Mutating a minibinder against an 8-oxo-dGTP diphosphatase

The surface that this binder covered was a patch of strands, loops and a little helix, where a tryptophan, a proline and leucines lay among charged and polar side chains. It belonged to an 8-oxo-dGTP diphosphatase from Alcaligenaceae. All structures and binding changes described here were computed, not measured.

The target sequence: MTTQRYPIPAAIAVVIRHNKVLLVCRGQEPNKGRWGFPGGKIEIGETIEEAALRELKEETGITAEAEHILTAFDVVIRDQMHQISHHYVLIPVLCTYLEGTAKATSDAAEAQWLPIDTLSEDDPSLIEGVLGIAKDAQYHMPVSPHKLA

The starting minibinder, 90 residues long: SKKEEIVKYIKELIEKYKNNIKQLIIALYYLKDYLLDYEDDEDVKEVMKLIDKLIDELKKKHGIKLTAADIAKANKISDEIEKIVEEILN

Computed backbone of the complex, before any changes:
């Protein structure tokens, strides 16, 4: 059994257009067939924002501009001996759409703009936490869309 | 009036999806979503309230819960609705 020695940082891209959020359907385990944000592990030499934008482009073909980091979540998994077997630091980055048509690429099975109002917490096809992050991004924009006018 | 045109379209959606209430609810969500761009119009505000009420009633009556997978499969409905909203409000 291999025990993770250090937290693994991962960035996800949160892109919202007209009350829709860009989600991808997982093509591989874990969570195969479930919808979540584009994203993945931060590679050596990347900033958090660079990783979010790279994963967004790789998985969906969408080009965006990173605005800011929304928050950070710890995902800590313990084994039967109560030792930490995995620790992920998940960092959602708010992004502004620039161009592209959402098409699933790489390991994603599908990519779609989904209306946030249609998503629910008890949806088994939605990865846990996704709706909360989408609503936080929509609600807590640091300079809300109405302030840009 | 814009309200009358949108209400007419809602009636058309109800007839079109009368045998698939899940798709009707999805269509109503997409319609509301596109109307958000026009929410400053008082007729649009009124219609959005009607849509919210209709969605709530349909969910209760039929015990409907939507999934992301359900919504993703209805992508053609979204494209059709976008075109109609633009025709009515532009």
């Amino acid at each position: 059994m291999t025990t993770q020695r250090y937290p693994i940082p991962a960035a996800i891209a949160v892109v919202i257009r007209h009350n829709k959020v860009l989600l991808v359907c997982r093509g591989q385990e874990p969570n195969k067939g479930r919808w979540g944000f584009p994203g993945g592990k931060i590679e050596i030499g990347e900033t958090i924002e660079e990783a979010a934008l790279r994963e967004l482009k790789e998985e969906t073909g969408i080009t965006a501009e990173a605005e800011h980091i929304l928050t950070a979540f710890d995902v800590v998994i313990r084994d039967q001996m109560h030792q930490i077997s995995h620790h992920y630091v998940l960092i959602p980055v708010l992004c502004t759409y620039l161009e592209g048509t959402a098409k699933a690429t790489s390991d994603a099975a599908e990519a779609q703009w989904l209306p946030i109002d249609t998503l629910s917490e008890d949806d088994p096809s939605l990865i846990e936490g996704v709706l909360g992050i989408a609503k936080d991004a929509q609600y807590h924009m640091p300079v809300s869309p109405h302030k840009l006018a | 009036s814009k309200k009358e045109e949108i209400v007419k379209y809602i009636k058309e959606l109800i007839e079109k999806y009368k045998n698939n209430i899940k798709q009707l609810i999805i269509a109503l969500y997409y319609l509301k979503d596109y109307l958000l761009d026009y929410e400053d119009d008082e007729d649009v505000k009124e219609v959005m309230k009607l849509i919210d009420k209709l969605i709530d009633e349909l969910k209760k009556k039929h015990g409907i819960k939507l999934t992301a997978a359900d919504i993703a499969k209805a992508n053609k409905i979204s494209d059709e609705i976008e075109k109609i909203v633009e025709e009515i409000l532009n």

The binder's second helix lay against target Asn19, Lys20, Pro115, Asp117 and Thr118. Its fourth helix and the preceding loop covered target Trp35, Gln112, Leu114 and the loop from Asp122 to Ser125. Each step mutated the working design, meaning the best design up to that point.

The first step changed alanine 68 to glycine and alanine 72 to leucine, and the variant was predicted to bind the target worse. Both alanines, in the fourth helix, had rested against target Trp35. The variant could not be placed reliably, so its new contacts were unknown. Glycine may have loosened the helix, or leucine may have crowded the tryptophan.

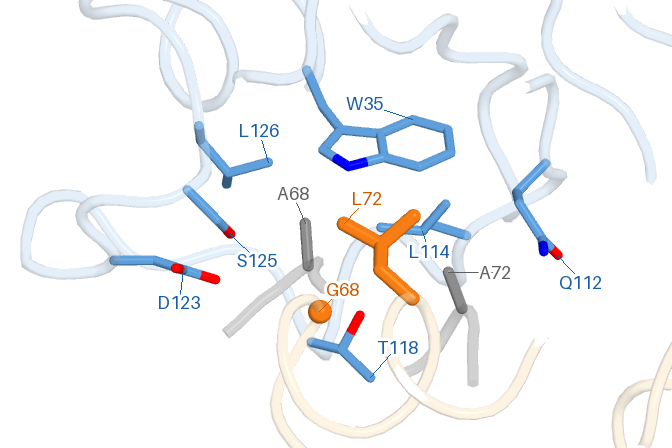
Alanine 68 to glycine and alanine 72 to leucine near target Trp35, Asp123 and Ser125, with old side chains gray, new ones orange and target residues blue. These views use one predicted model apiece and draw its polar contacts as dashes; the discussion ignores those that don't recur across predictions.

With serine 78 to aspartate, the modelled complex seemed about as tightly bound. This fourth-helix serine had only grazed target Lys20, whereas aspartate lay against it and formed a salt bridge. Pairing charges also costs them some contact with water, so a new bridge need not bring a net gain. Serine stayed.

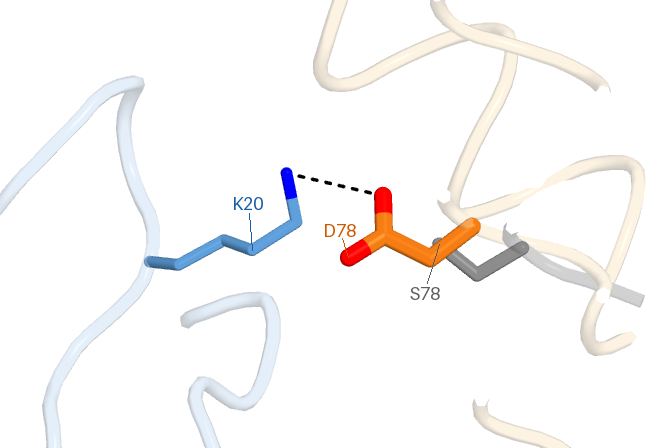
Serine 78 to aspartate beside target Lys20.

When introduced together, tyrosine 29 to arginine, aspartate 37 to phenylalanine and alanine 68 to glutamine impaired predicted binding. In the second helix, Tyr29 had leaned on target Thr118 and Asp37 had brushed target His18, while the binder's Ala68 had met target Trp35. No dependable arrangement emerged for the variant, so contacts could not single out a cause, and it was dropped.

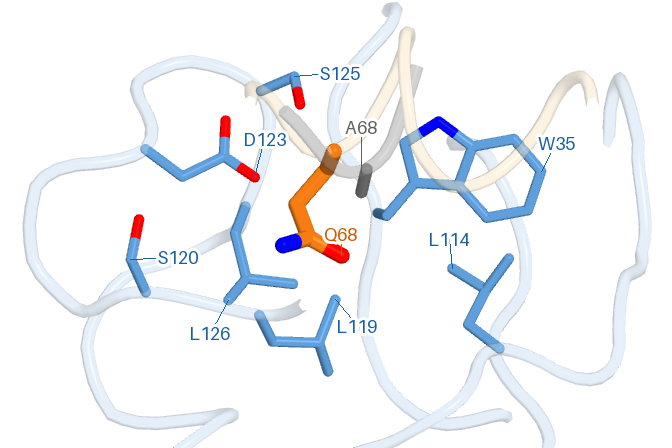
Alanine 68 to glutamine, overlaid on the earlier design's pose, near target Trp35, Asp123 and Leu126.

The variant with lysine 65 to histidine, alanine 68 to leucine and alanine 72 to arginine was predicted to be a worse binder than the working design. Lys65, in a binder loop, had formed a salt bridge with target Asp122, which a mostly neutral histidine would struggle to replace. The larger residues may also have fitted poorly beside target Trp35, but the binder's placement was too uncertain to tell. The starting design remained.

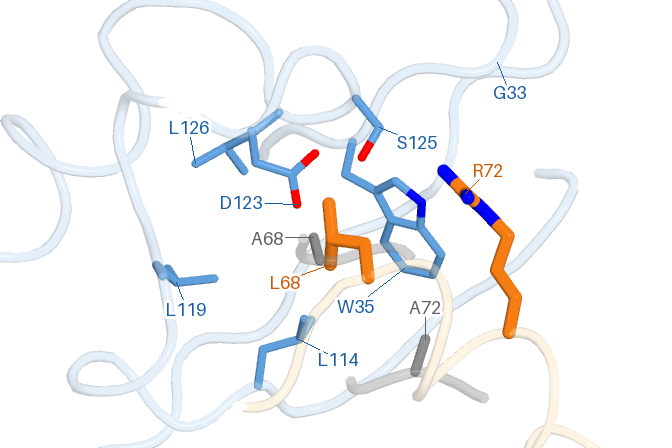
Alanine 68 to leucine and alanine 72 to arginine near target Trp35, Leu114 and Leu126.

Following alanine 68 to threonine and isoleucine 71 to valine, the complex showed greatly improved predicted binding. The binder's Thr68 kept alanine's contact with target Trp35 and its backbone hydrogen bonds to target Asp123 and Ser125. It also reached target Leu126 and added a hydrogen bond to Asp123. A turn along the helix, Val71 touched target Leu114 and Thr118 as isoleucine had. Threonine's methyl and hydroxyl plausibly suited this partly greasy, partly polar site, although neither mutation was tested alone. Both entered the working design.

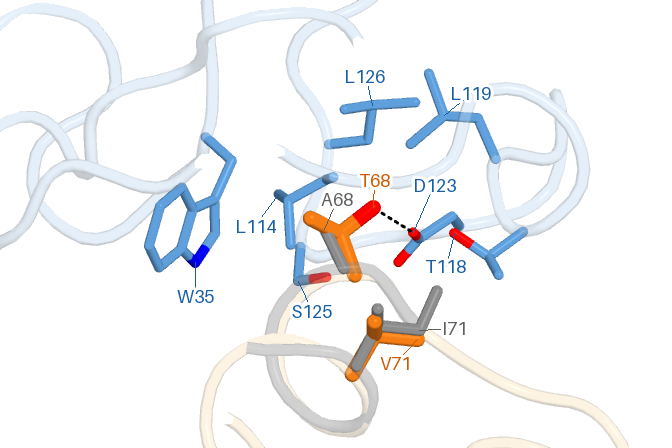
Alanine 68 to threonine and isoleucine 71 to valine among target Trp35, Leu114, Thr118, Asp123 and Leu126.

With asparagine 75 to arginine in place, computed binding stayed about level. This fourth-helix asparagine had rested on target Gln112, while arginine only skimmed target Ala102, Ala111 and Gln112. Its longer reach apparently found no firm partner, and it was not kept.

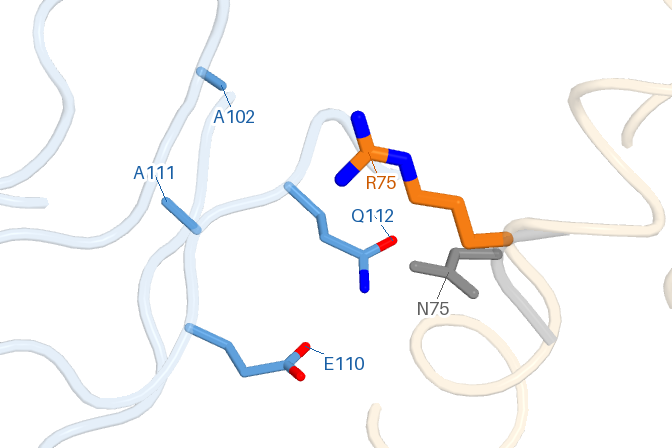
Asparagine 75 to arginine near target Ala102, Ala111 and Gln112.

The next step combined tyrosine 30 to phenylalanine, aspartate 33 to alanine and aspartate 41 to methionine, and the variant was predicted to bind far better. In the second helix, Phe30 preserved tyrosine's contacts with target Lys20 and Pro115. Ala33 gave up a salt bridge to target Lys20, but nestled against target Asn19 and Pro115 and made a backbone hydrogen bond to Asn19. Binder loop position 41 had no lasting contact before or after.

Elsewhere, binder Tyr34 met target His18, binder Asp37 gained a hydrogen bond to target Asn19, and binder Ala72 traded a backbone hydrogen bond with target Gln112 for packing. Smaller, less polar side chains may have let the helix settle more snugly, though the credit could not be divided. All three mutations were carried forward.

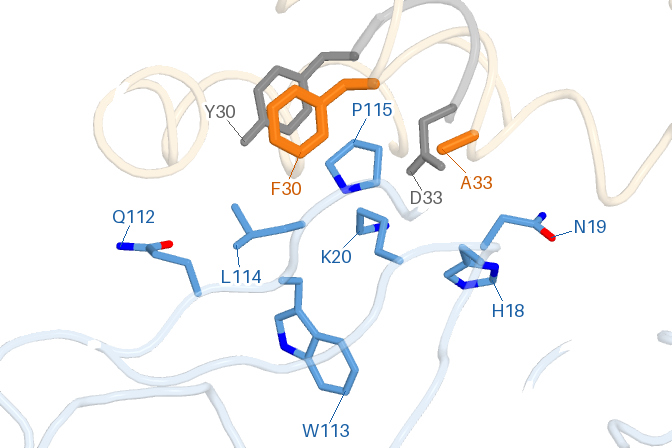
Aspartate 33 to alanine and tyrosine 30 to phenylalanine near target Asn19, Lys20 and Pro115.

With phenylalanine 30 to tyrosine, aspartate 37 to histidine and alanine 72 to leucine, the modelled complex seemed far more loosely bound. The binder's Tyr30 and Leu72 kept the same partners, but its His37 merely leaned on target His18, where aspartate had hydrogen-bonded to both His18 and Asn19. Binder Ala33 also lost target Pro115, and binder Thr68 lost its hold on target Ser125 and Leu126. Losses along both helices suggested a disturbed fit, and the set was discarded.

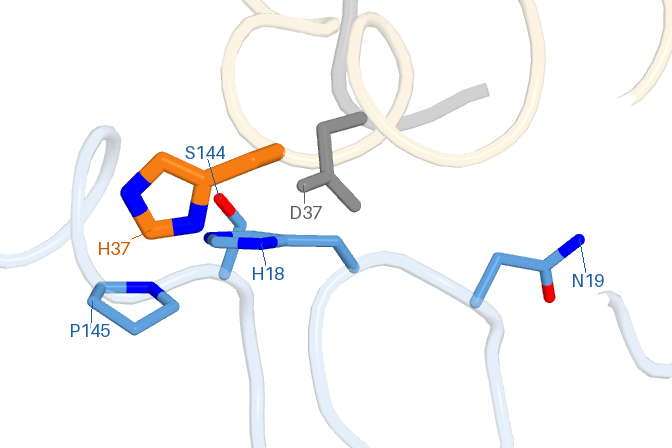
Aspartate 37 to histidine near target His18 and Asn19.

When introduced into the working design, leucine 36 to glutamine and asparagine 90 to tyrosine had little effect on predicted binding. Gln36, in the second helix, touched target Asn19 as leucine had, suggesting that this contact did not require a hydrophobic residue. At the binder's end, Tyr90 just reached target Leu148, where asparagine had lacked a regular partner. Neither was retained.

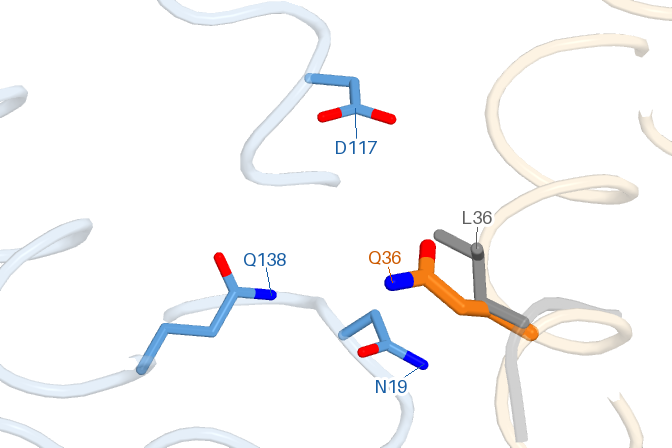
Leucine 36 to glutamine near target Asn19, Asp117 and Gln138.

The leucine 36 to isoleucine variant was predicted to be a worse binder than the working design. Isoleucine still touched target Asn19, but binder Ala33 and Asp37 lost their hydrogen bonds to that residue, and Ala33 also lost its packing there. Binder Tyr34 gained a hydrogen bond to target Lys20. Isoleucine branches close to the backbone, which may have suited this helical position less well. Leucine stayed.

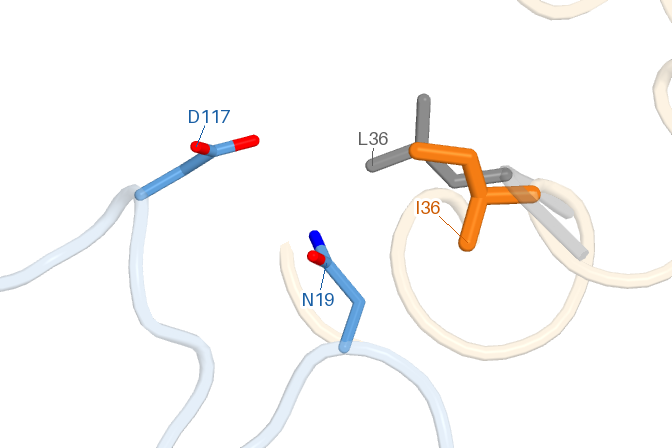
Leucine 36 to isoleucine near target Asn19 and Asp117.

Following leucine 36 to phenylalanine, the complex showed essentially unchanged predicted binding. The ring maintained the contact with target Asn19, while binder Ala33 and Asp37 again lost their hydrogen bonds to it. Those lost bonds alone therefore could not explain the isoleucine result. The working design was left as it was.

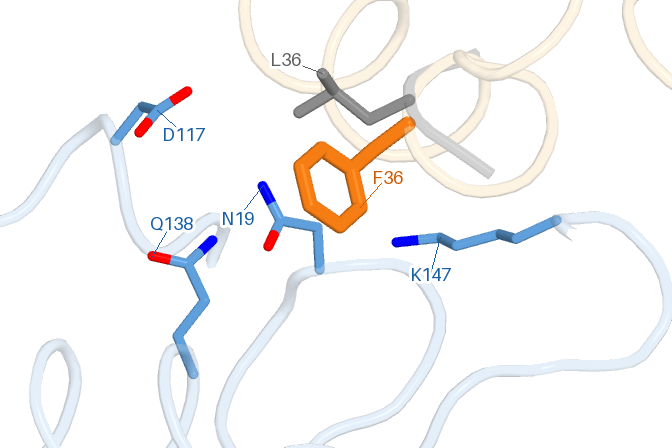
Leucine 36 to phenylalanine near target Asn19, Asp117 and Lys147.

With tyrosine 29 to phenylalanine, lysine 65 to tyrosine and glutamate 86 to asparagine in place, computed binding held roughly level. Binder Phe29 still covered target Asp117 and Thr118, so the hydroxyl seemed dispensable. Tyr65 replaced the salt bridge with hydrogen bonds to the backbone of target Asp122 and Asp123, and binder position 86 remained without a stable partner. Target Lys20 gained a hydrogen bond from binder Tyr34 but lost a salt bridge with binder Glu82, and binder Ala33 stopped packing against target Asn19. These exchanges may have cancelled out, and nothing was kept.

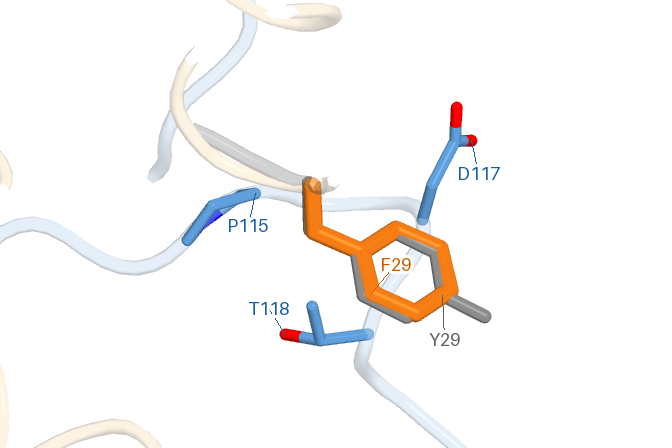
Tyrosine 29 to phenylalanine near target Pro115, Asp117 and Thr118.

Another step made alanine 33 to glutamine, aspartate 37 to leucine and threonine 68 to asparagine, and this variant was predicted to bind far worse. The old residues had supplied hydrogen bonds to target His18, Asn19, Asp123 and Ser125. Disturbing both helices' footholds at once may have been too much, but there was no trustworthy bound structure in which to check. The variant was set aside.

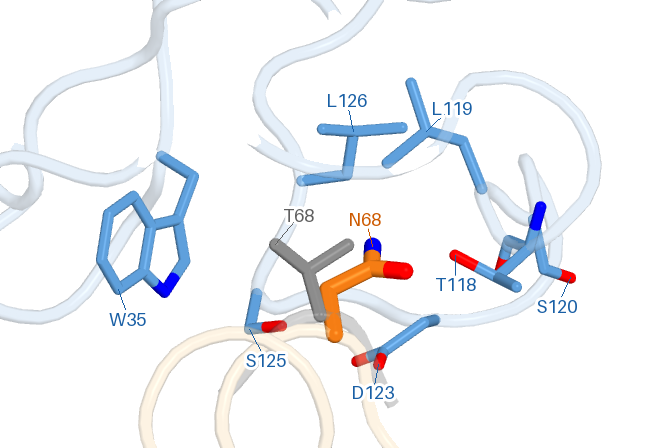
Threonine 68 to asparagine near target Trp35, Asp123, Ser125 and Leu126.

With lysine 32 to aspartate and aspartate 37 to glycine, the modelled complex seemed much more loosely bound. Lys32, in the second helix, had formed a salt bridge with target Asp117, and aspartate put like charges together instead. Gly37 exchanged the hydrogen bonds to target His18 and Asn19 for a backbone bond with target Lys147, and binder Ala33 lost its packing against Asn19. Repulsion, lost bonds and a more flexible helix could all have contributed. Both mutations were rejected.

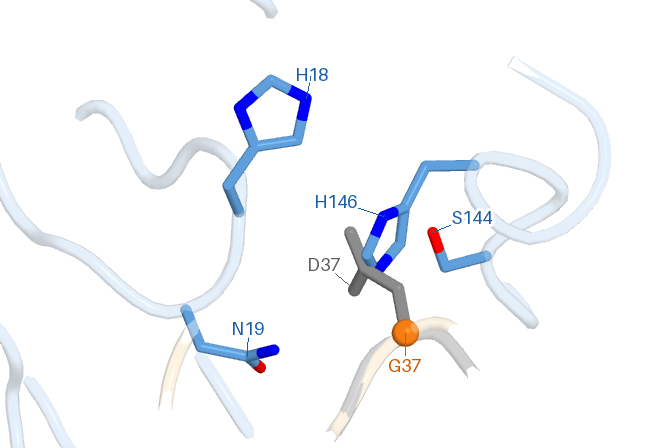
Aspartate 37 to glycine near target His18, Asn19 and His146.

Introduced alone, asparagine 75 to histidine had no appreciable effect on predicted binding. Histidine sat against target Gln112 much as asparagine had, while target Lys20 swapped its salt bridge with binder Glu82 for a hydrogen bond with binder Tyr34. As with arginine, the position seemed tolerant, and asparagine stayed.

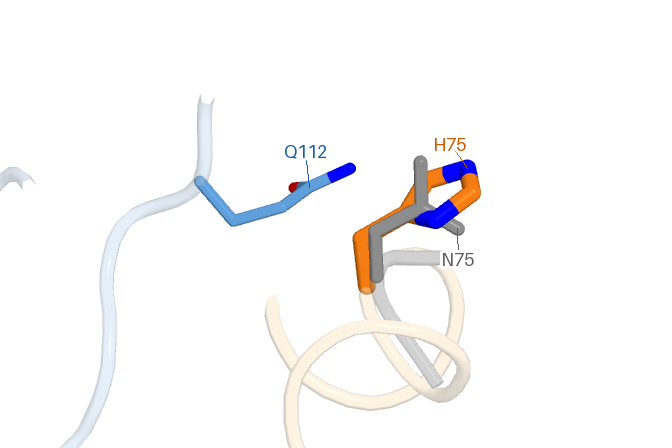
Asparagine 75 to histidine beside target Gln112.

The variant with aspartate 37 to leucine and threonine 68 to tryptophan was predicted to be a far worse binder than the working design. Leu37 touched target His18 but could not reproduce aspartate's hydrogen bonds. Trp68 spread onto target Leu23, Gln112 and Leu114, yet lost threonine's side-chain bond to target Asp123 and the backbone bond to Ser125. The binder's Thr67 and Ala72 also parted from target Asp123 and Gln112, respectively. Broader packing apparently did not compensate, and neither mutation was kept.

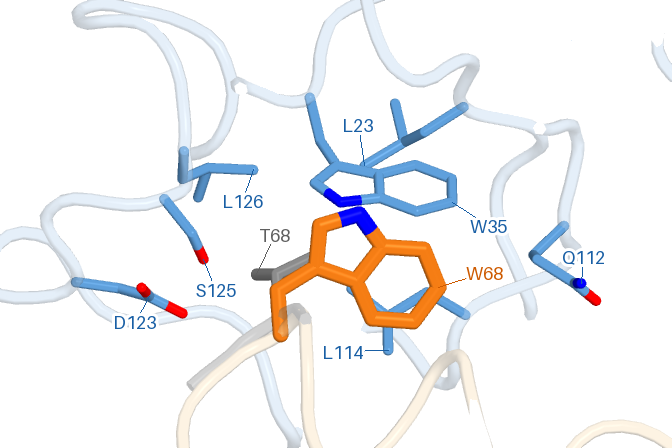
Threonine 68 to tryptophan among target Leu23, Trp35, Gln112, Leu114 and Leu126.

Following serine 78 to aspartate, now tried on the current working design, the complex showed improved predicted binding. As before, a glancing contact with target Lys20 became close packing and a salt bridge. Binder Tyr34 gained a hydrogen bond to that lysine, binder Glu82 lost its bridge to it, and binder Ala33 lost packing against target Asn19. The same mutation had earlier made little difference. Perhaps it mattered more once the binder's Asp33 no longer competed for the lysine, although other residues had changed too. It joined the working design.

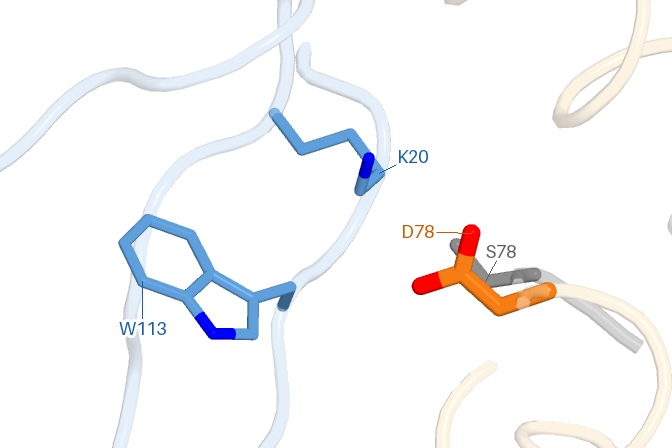
Serine 78 to aspartate near target Lys20 and Trp113.

With phenylalanine 30 to tryptophan, leucine 36 to lysine and alanine 72 to phenylalanine in place, computed binding fell sharply. All three positions kept their partners, and Phe72 also reached target Glu110, but binder Thr68 lost contact with target Leu126. The larger rings may have pushed the surfaces apart, though the contacts hardly explained so large a fall. The mutations were dropped.

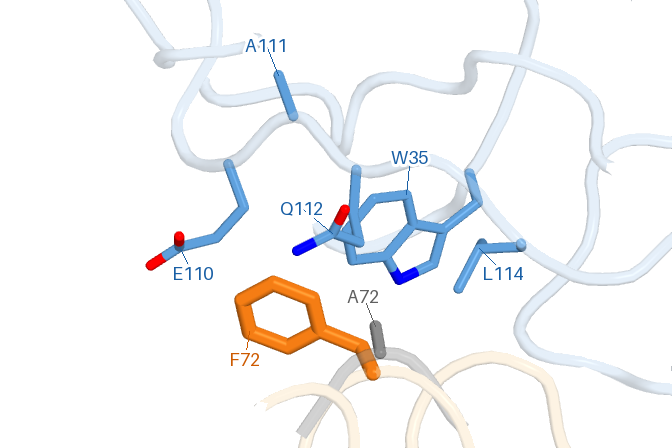
Alanine 72 to phenylalanine near target Trp35, Glu110 and Gln112.

The best design overall thus carried tyrosine 30 to phenylalanine, aspartate 33 to alanine, aspartate 41 to methionine, alanine 68 to threonine, isoleucine 71 to valine and serine 78 to aspartate. It was predicted to bind far better than the starting design. Its interface was modelled with confidence, and in it binder Tyr38 and Met41 also lay against target His146.

The final sequence: SKKEEIVKYIKELIEKYKNNIKQLIIALYFLKAYLLDYEDMEDVKEVMKLIDKLIDELKKKHGIKLTTADVAKANKIDDEIEKIVEEILN

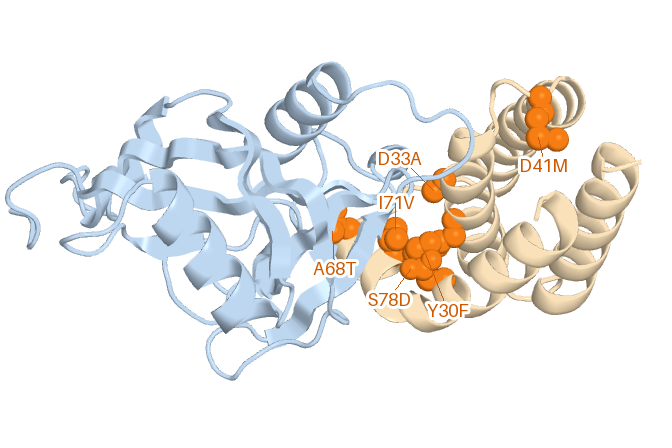
The whole final complex, with the target pale blue, the binder pale orange and side chains that differ from the start as orange spheres.

On the binder's fourth helix, the predictions favored compact residues facing target Trp35 and Leu114: threonine at 68, able to both pack and hydrogen-bond, together with valine at 71 and alanine at 72. Once the other mutations were present, they also favored aspartate at 78 opposite target Lys20. On the second helix, they favored aromatic rings at 29 and 30 over target Thr118 and Pro115, lysine at 32 opposite target Asp117, a small alanine at 33, and aspartate at 37 to bond with target His18 and Asn19.

Binder positions 36 and 75 allowed more variety, though isoleucine at 36 was disfavored. The predictions also argued against enlarging 72, placing glycine or anything larger than threonine at 68, reversing the charge at 32 and replacing Asp37, with the caution that each of these was seen only alongside other mutations.